Ribosome-binding factor A from Dokdonella poses a problem of mixed chemistry. The site considered here spans a set of strands and the helices beside them, where acidic and basic side chains lie among aromatic rings and small hydrophobic groups. A binder has to cover the greasy parts without burying a charge that has no partner.

The target sequence is: MADFTRSDRVAVQLRKEIAVLVHQAVRDHALPSVSVSDVEVTKDLDVAKVFVTTLLSEQSTVAVKALNEMAFEFRRELSRTLKMRRVPEIRFYYDDSVDRGERIESLLRENPPKDD

The starting binder, a nanobody of 124 residues, is: QVQLVESGGSLVQPGGSLRLSCAASGRTSDIIQMGWFRQAPGKEREFVAAIDLGFSDTNYADSAKGRFTLSRDNTKNTVYLQMNSLKPDDTAVYYCAAQVLPVRHMRVEHVDYWGQGTQVTVSS

Predicted structure:
Amino acid sequence: MADFTRSDRVAVQLRKEIAVLVHQAVRDHALPSVSVSDVEVTKDLDVAKVFVTTLLSEQSTVAVKALNEMAFEFRRELSRTLKMRRVPEIRFYYDDSVDRGERIESLLRENPPKDD
Amino acid sequence: QVQLVESGGSLVQPGGSLRLSCAASGRTSDIIQMGWFRQAPGKEREFVAAIDLGFSDTNYADSAKGRFTLSRDNTKNTVYLQMNSLKPDDTAVYYCAAQVLPVRHMRVEHVDYWGQGTQVTVSS
Repeated sequence: MADFTRSDRVAVQLRKEIAVLVHQAVRDHALPSVSVSDVEVTKDLDVAKVFVTTLLSEQSTVAVKALNEMAFEFRRELSRTLKMRRVPEIRFYYDDSVDRGERIESLLRENPPKDD
Repeated sequence: QVQLVESGGSLVQPGGSLRLSCAASGRTSDIIQMGWFRQAPGKEREFVAAIDLGFSDTNYADSAKGRFTLSRDNTKNTVYLQMNSLKPDDTAVYYCAAQVLPVRHMRVEHVDYWGQGTQVTVSS
């Protein structure tokens, strides 16, 4: 129970910083337009799953693959800016639920995605 | 280029258990997620369970939670679906699925490779 709450707080913090890094990467590497829709952190705090959307669904493969190739760099930058003892490993996933209007937007920051 | 071969489907009594396996061969290095779908007669193919091969994270359809367990054998490119407490409603052809794009919710339209299916029948 305490680990679940801690992972939620880490996820909220990471989402803000990761969104900035993703916007920079899109610009710097001419990627398709990408938005961070959600971040979930595993209960052991080892992995941060970053869910992203693209303007067109067919762009998702190129965008997600490129972002995952940069994941080590993102983790390194987060270590510098967040002063966390240990930053989770970063992995990007396409978020098809946001495109389909199936996800309820977080009403409160403390609420995790339904499938945690 | 990738072939998926399912096995383990059988006829079983309600309350029984089965273990399905799916062996992947060919150019498997690009596969990021694997999972199981099922299709009962007259119904659409539906999601059952998926695993992210990179760190063995699993997720399950509501109908499978608590009864089914998805696991993998890294050395054989094989995933297993342990199905316990089987019900007649679980009767279906079970398909192994694999995809190269990691997605939040594995759906039929995202699957790049399908197996041929293995029949599971739960009947008294």

Every structure and every effect on binding described here comes from computation, with no experimental measurement behind it. Residues are numbered sequentially along each chain, without an antibody numbering scheme.

In the starting model, the binder's CDR2 loop sits against target V47, K49, R91 and Y93. Its CDR3 loop runs along target Y94, reaching S60, T61 and V64 as well as the acids D38, E40, D95 and D96. Each step mutates the best binder so far, called the parent, and is compared with it.

How does a variant with L101M, P102A, V103I and H110R, all in CDR3, compare with the parent?

Result: It closely matches the parent in predicted affinity and is not carried forward. M101 loses the leucine's contact with target V64 and Y94, while A102 leaves V64 but keeps the backbone hydrogen bond to Y94. I103 moves from target Y94 to D96, and R110 trades packing on D96 for a hydrogen bond to S60 and a salt bridge to D99. New polar contacts may offset the lost packing.

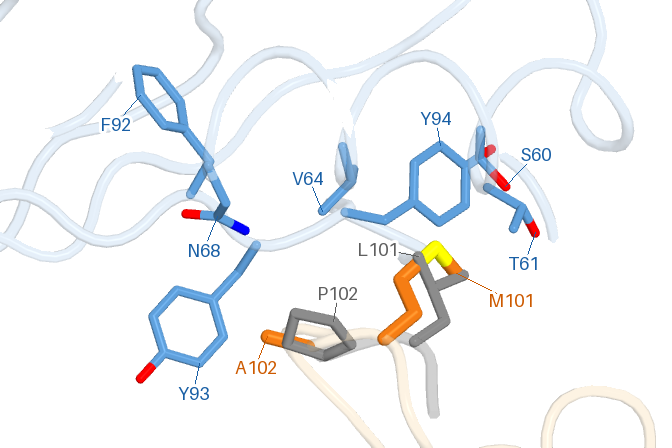
P102A and L101M beside target S60, T61, V64, Y93 and Y94, with old side chains in gray, new ones in orange and target residues in blue. Throughout, dashed lines are the polar contacts of just the one model drawn; the text counts only contacts that most of the models share.

Do V103P and R107G in CDR3 make the nanobody bind more tightly?

Result: No, it is predicted to bind far less tightly, and no reliable complex emerges. In the parent, V103 rests on target Y94 and R107 forms a salt bridge with target D96. Glycine removes that charge and proline restricts the backbone, so either could unsettle the loop.

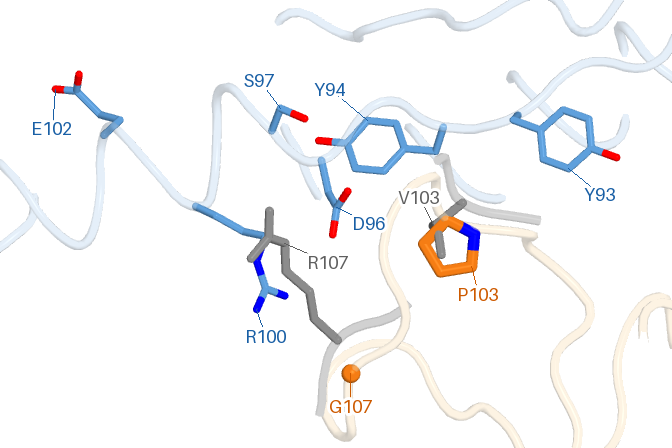
R107G and V103P near target Y93, Y94, D96 and R100.

Is binding improved by L101I, R104W, H105M and R107K?

Result: No, predicted binding declines sharply, leaving no trustworthy pose. The parent's R104 pairs with target D38, E40 and D95, which a neutral tryptophan cannot do. That is a plausible cause, though the other CDR3 mutations also alter residues touching target V64 and D96.

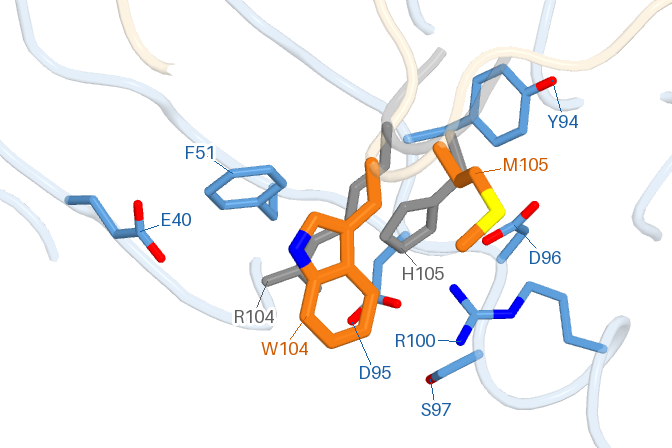
R104W and H105M near target E40, F51, D95 and D96.

Turning to CDR2, where does D52N with G54A stand against the parent?

Result: It falls short in predicted affinity. D52 hydrogen-bonds to target Y93, whereas N52 only grazes Y93 and K49, and A54 loses the glycine's faint contact with target R91. The pose shifts, costing binder F55 its packing on Y93 and binder D57 its packing on K49. Either the lost charge or the added methyl group could be responsible.

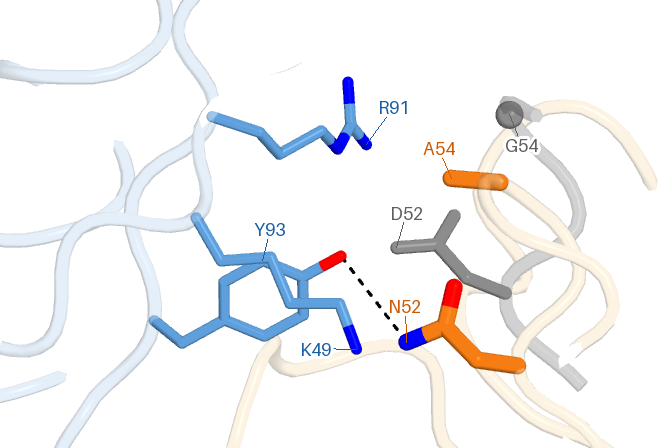
D52N and G54A beside target K49, R91 and Y93.

Does the combination of D52V, L101S, P102M and R104M give a tighter complex?

Result: No, the prediction is far weaker, with no dependable placement of the binder. Valine cannot make D52's hydrogen bond to target Y93, serine offers little to cover target V64, and methionine lacks R104's charge. With both loops altered, the blame cannot be assigned.

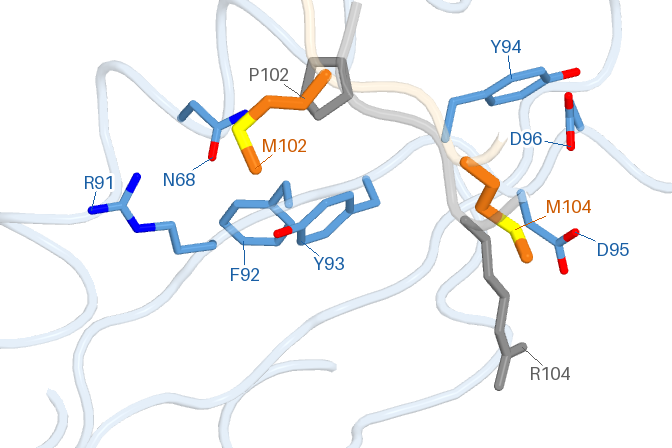
R104M and P102M near target R91, Y93, Y94 and D95.

Do P102E, V103P, R107G and H110Y together improve binding?

Result: No, computed binding drops steeply and the pose is uncertain. The parent uses these positions to touch target V64, Y93, Y94 and D96. Since V103P and R107G already fare badly as a pair, we learn little about the glutamate or the tyrosine.

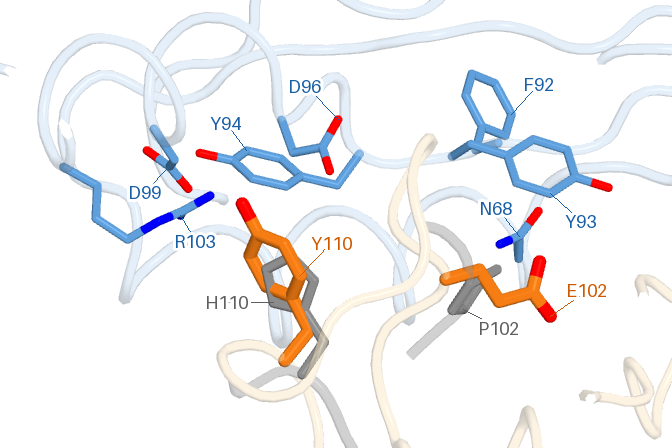
P102E and H110Y near target N68, Y93, Y94 and D96.

How does R104Q with R107Y measure up?

Result: It falls far short of the parent in the prediction and yields no convincing complex. Both arginines form salt bridges with target acids, R104 with D38, E40 and D95, and R107 with D96. Glutamine and tyrosine can donate hydrogen bonds but are neutral, suggesting that polarity alone is not enough here.

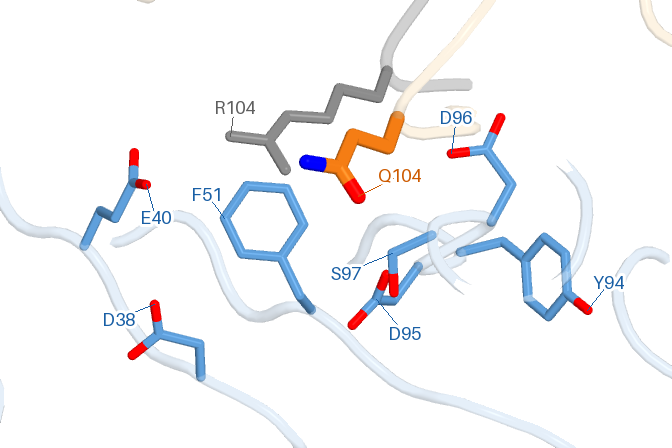
R104Q near target D38, E40, F51 and D95.

Does a variant with D52G, P102V, V103T and H110F hold the target more tightly?

Result: No, it is expected to bind much less tightly, and its position cannot be established. Glycine deletes the side chain that bonds to target Y93, while threonine puts a hydroxyl where V103 meets target Y94. The changes at 102 and 110, which touch target V64 and D96 respectively, could also contribute.

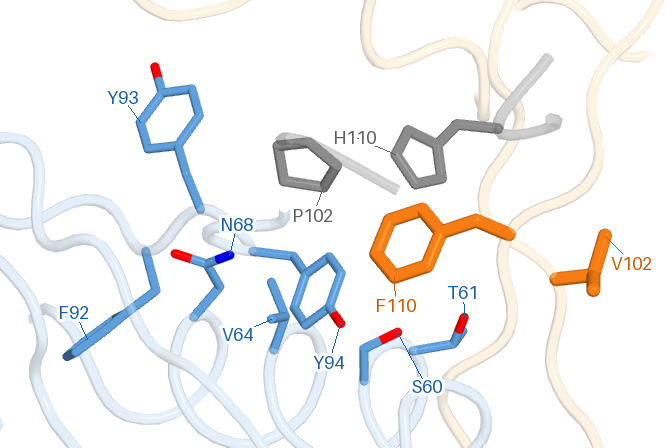
P102V and H110F, with the variant laid onto the parent's pose, near target S60, V64, Y93 and Y94.

Is binding improved by G54F in CDR2 together with Q99L, V100E and P102D in CDR3?

Result: Yes, predicted binding improves, and this variant becomes the parent. Where glycine hardly reached target R91, F54 packs against both R91 and E89. D102 gives up the proline's contact with target V64 but forms a salt bridge with R91 and keeps the backbone bond to Y94. E100 only brushes target K65, and position 99 makes no steady contact before or after.

An arginine can lie against an aromatic ring while pairing with a carboxylate, so F54 and D102 are a plausible source of the gain, although neither is tested alone. The gain comes despite binder F55 losing its packing on target Y93, and binder H110 on target D96.

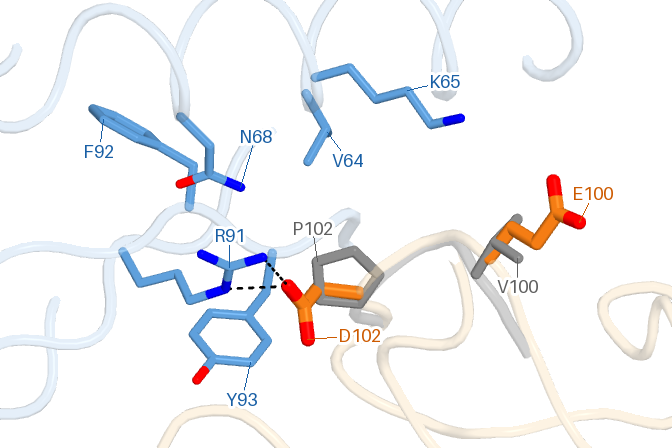
P102D and V100E beside target K65, N68, R91 and Y93.

How does D102S with H110R compare with this new parent?

Result: Its predicted affinity is lower. S102 still hydrogen-bonds to target R91, but the salt bridge is gone. R110 bonds to target S60 and packs on Y94, which the histidine only skimmed, while binder V103 loses its packing there. The missing charge pair is a reasonable suspect, though the rearrangement around Y94 may matter too.

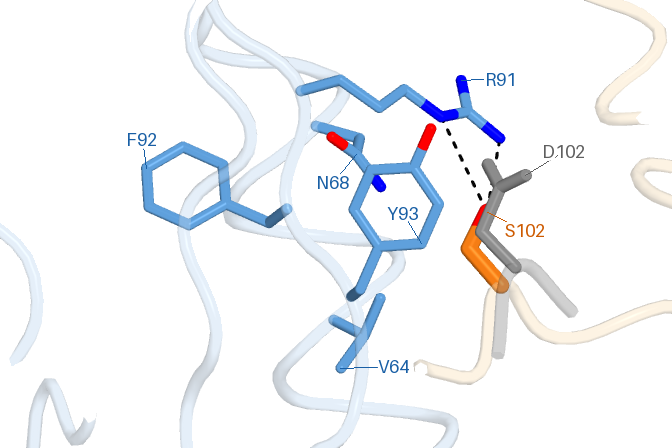
D102S beside target N68, R91 and Y93.

Do D102L and R104F tighten binding?

Result: No, modelled binding is far weaker, with no credible pose. Hydrophobic groups replace the charges that pair with target R91 and with target D38, E40 and D95. Covering those residues without compensating their charge is probably costly.

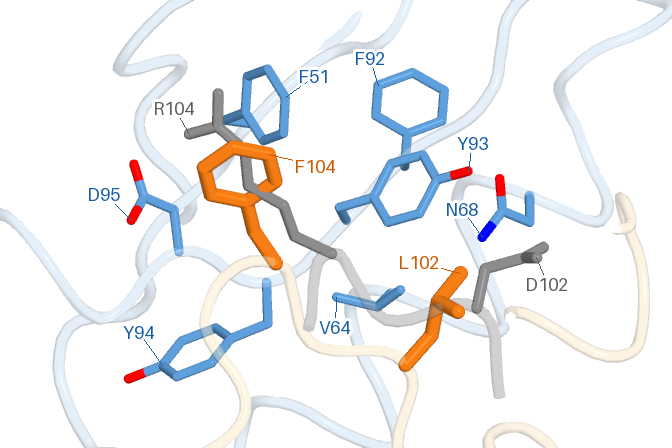
R104F and D102L near target F51, Y93, Y94 and D95.

Does F54Q with V103I improve on the parent?

Result: No, predicted binding declines greatly and the complex is unresolved. Glutamine removes the ring lying on target E89 and R91, and isoleucine adds bulk at target Y94. Yet the starting design manages with glycine at 54, and V103I is tolerated in the first step, so the contacts do not explain a loss this large.

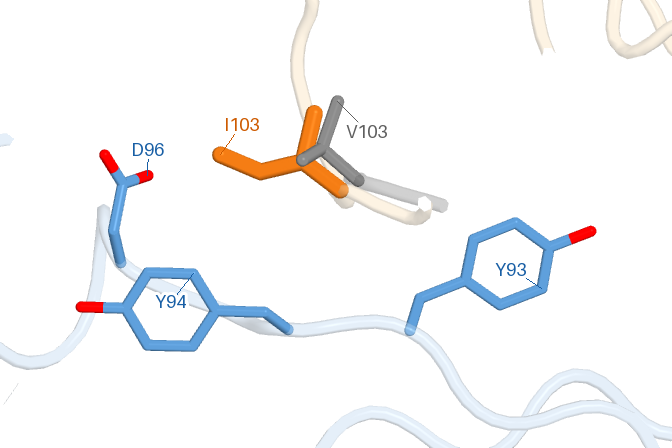
V103I near target Y93, Y94 and D96.

Where does a variant with D52Y, F55Y, L101V and D102N rank?

Result: It ranks far below the parent in computed affinity, without a reliable pose. It loses the aspartates that engage target Y93 and R91, adds a hydroxyl to the ring packed on target V47 and K49, and shortens the side chain touching target T61 and V64. Several modest disruptions may be adding up.

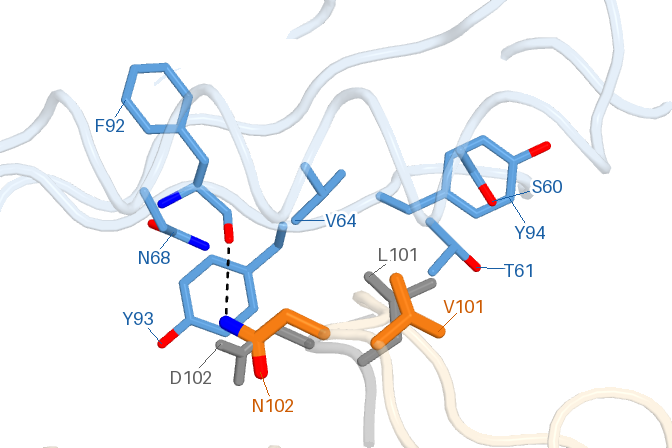
D102N and L101V near target T61, V64, Y93 and Y94.

Do E100V, D102E, V103P and R107G give tighter binding?

Result: No, the prediction is much weaker and offers no firm placement. E100 has only a marginal contact with target K65 to lose, and glutamate preserves the charge at 102. V103P and R107G, which disturb the contacts with target Y94 and D96, are the likelier culprits given their earlier showing.

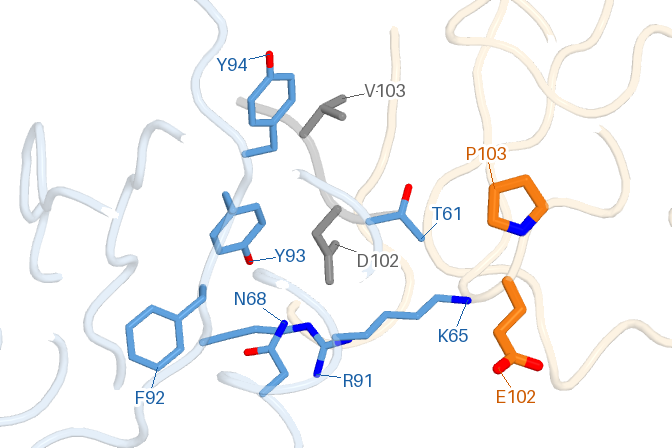
D102E and V103P, with the variant laid onto the parent's pose, near target K65, R91, Y93 and Y94.

Is binding any better with D57W, V103I, R104Y and R107K?

Result: No, it is predicted to be far worse, and the binder finds no well-defined position. Lysine keeps a positive charge for target D96, but aromatic rings replace both D57, the partner of target K49, and R104, the partner of the acidic cluster. Lost charge pairing again offers a likely explanation.

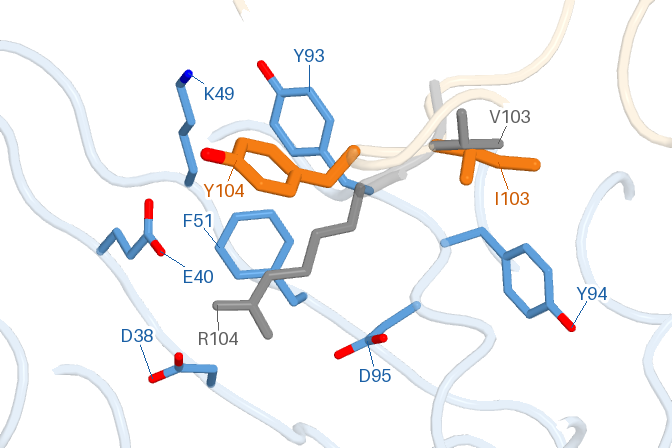
R104Y and V103I, with the variant laid onto the parent's pose, near target D38, E40, Y94 and D95.

How does the CDR2 pair F54Y and D57P compare?

Result: It falls short of the parent in modelled affinity. Y54 keeps the packing on target R91 but loses E89, and binder D102 no longer packs on R91. P57 still touches target K49 but cannot form the aspartate's salt bridge, which suggests that contact alone is a poor substitute for charge.

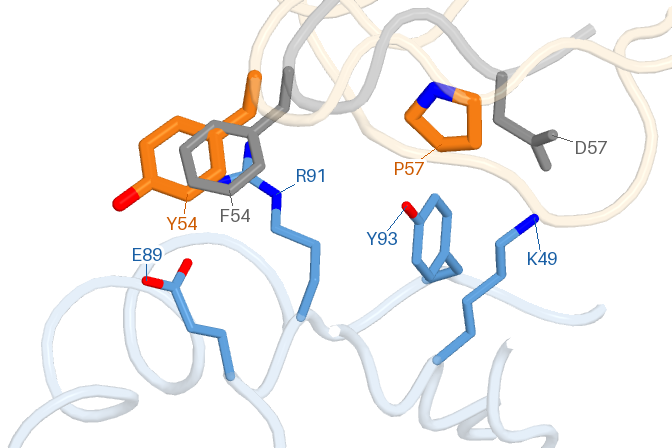
F54Y and D57P beside target K49, E89 and R91.

Does D102I with R107Q bind more tightly than the parent?

Result: No, it is predicted to bind far less tightly, with no dependable structure. Neither new side chain can maintain the parent's salt bridges, from D102 to target R91 and from R107 to target D96. Neutral residues at 102 are workable in other variants, so isoleucine's branched shape or the loss of R107 may matter more.

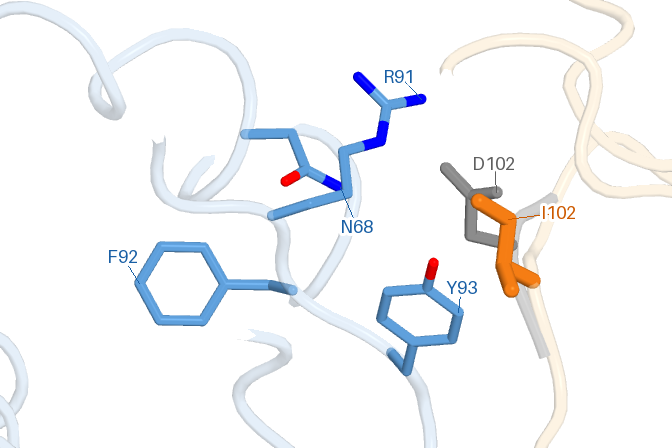
D102I near target N68, R91 and Y93.

Do I32A in CDR1 and V108L in CDR3 improve binding?

Result: Yes, predicted binding improves, and both mutations pass into the new parent. I32 only grazes target R91, and A32 has no steady contact. Neither valine nor leucine at 108 steadily touches the target, and binder D102 loses its packing on R91 while keeping the salt bridge. The contacts do not explain the gain, which might reflect how the loops are supported.

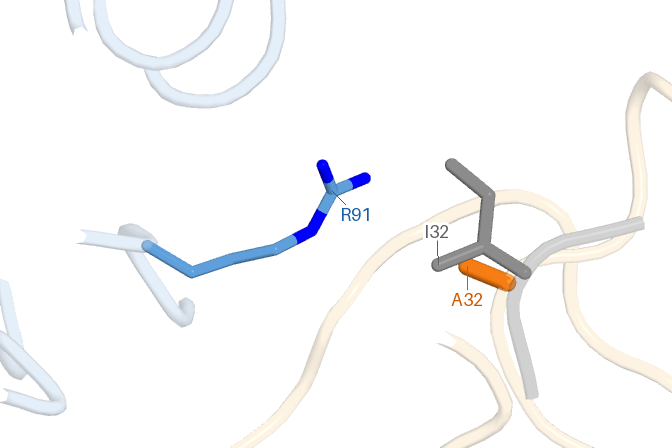
I32A near target R91.

How does a variant with F55Y, D57Y, D102E and R104H fare against this parent?

Result: It falls far short in predicted affinity. H104 keeps the packing on target F51 and D95 and the backbone bond to Y94, but loses the salt bridges to D38, E40 and D95. Y57 packs on target T42 and K49 without a charge pair, and Y55 loses contact with K49. E102 still pairs with target R91 and adds a hydrogen bond to N68. The lost salt bridges at 104 and 57 are the most plausible cause.

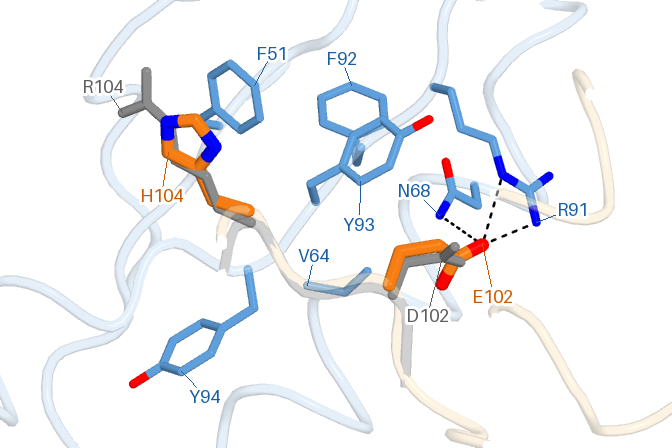
R104H and D102E beside target F51, N68, R91 and Y94.

The best design overall carries I32A, G54F, Q99L, V100E, P102D and V108L. It is predicted to bind far better than the starting nanobody, through a confidently modelled interface.

Its sequence is: QVQLVESGGSLVQPGGSLRLSCAASGRTSDIAQMGWFRQAPGKEREFVAAIDLFFSDTNYADSAKGRFTLSRDNTKNTVYLQMNSLKPDDTAVYYCAALELDVRHMRLEHVDYWGQGTQVTVSS

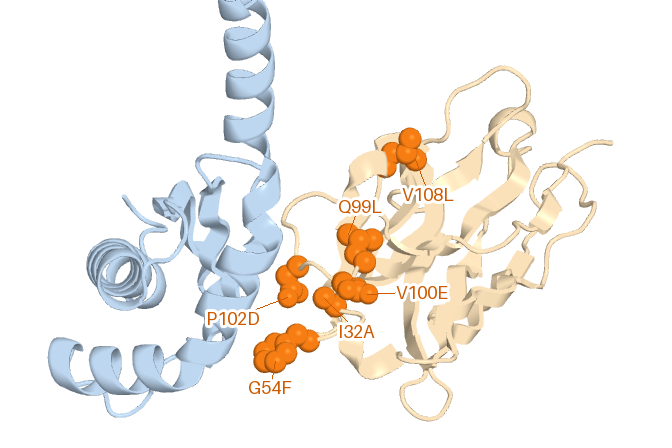
The whole final complex, with the target in pale blue, the binder in pale orange and side chains that differ from the start as orange spheres.

So what does this target want? The predictions favor matched charges around a CDR3 backbone that hydrogen-bonds to target Y94 through binder positions 102 and 104. On the acidic side, they favor arginine at 104 for target D38, E40 and D95, and arginine at 107 for target D96. Every variant replacing either one fares far worse, although always in the company of other mutations. On the basic side, they favor aspartates at binder 52 and 57 for target K49, with D52 also bonding to Y93, and aspartate at 102 for target R91.

For packing, the models favor phenylalanines at binder 54 and 55 over target E89 and R91, with F55 also covering V47 and K49. Leucine at 101 suits target S60, T61 and V64, and valine at 103 suits target Y94. Alanine at 32 and leucine at 108 are favored as a pair, despite making no steady contact. The predictions argue against swapping the paired charges for neutral or aromatic groups, and against combining proline at 103 with glycine at 107.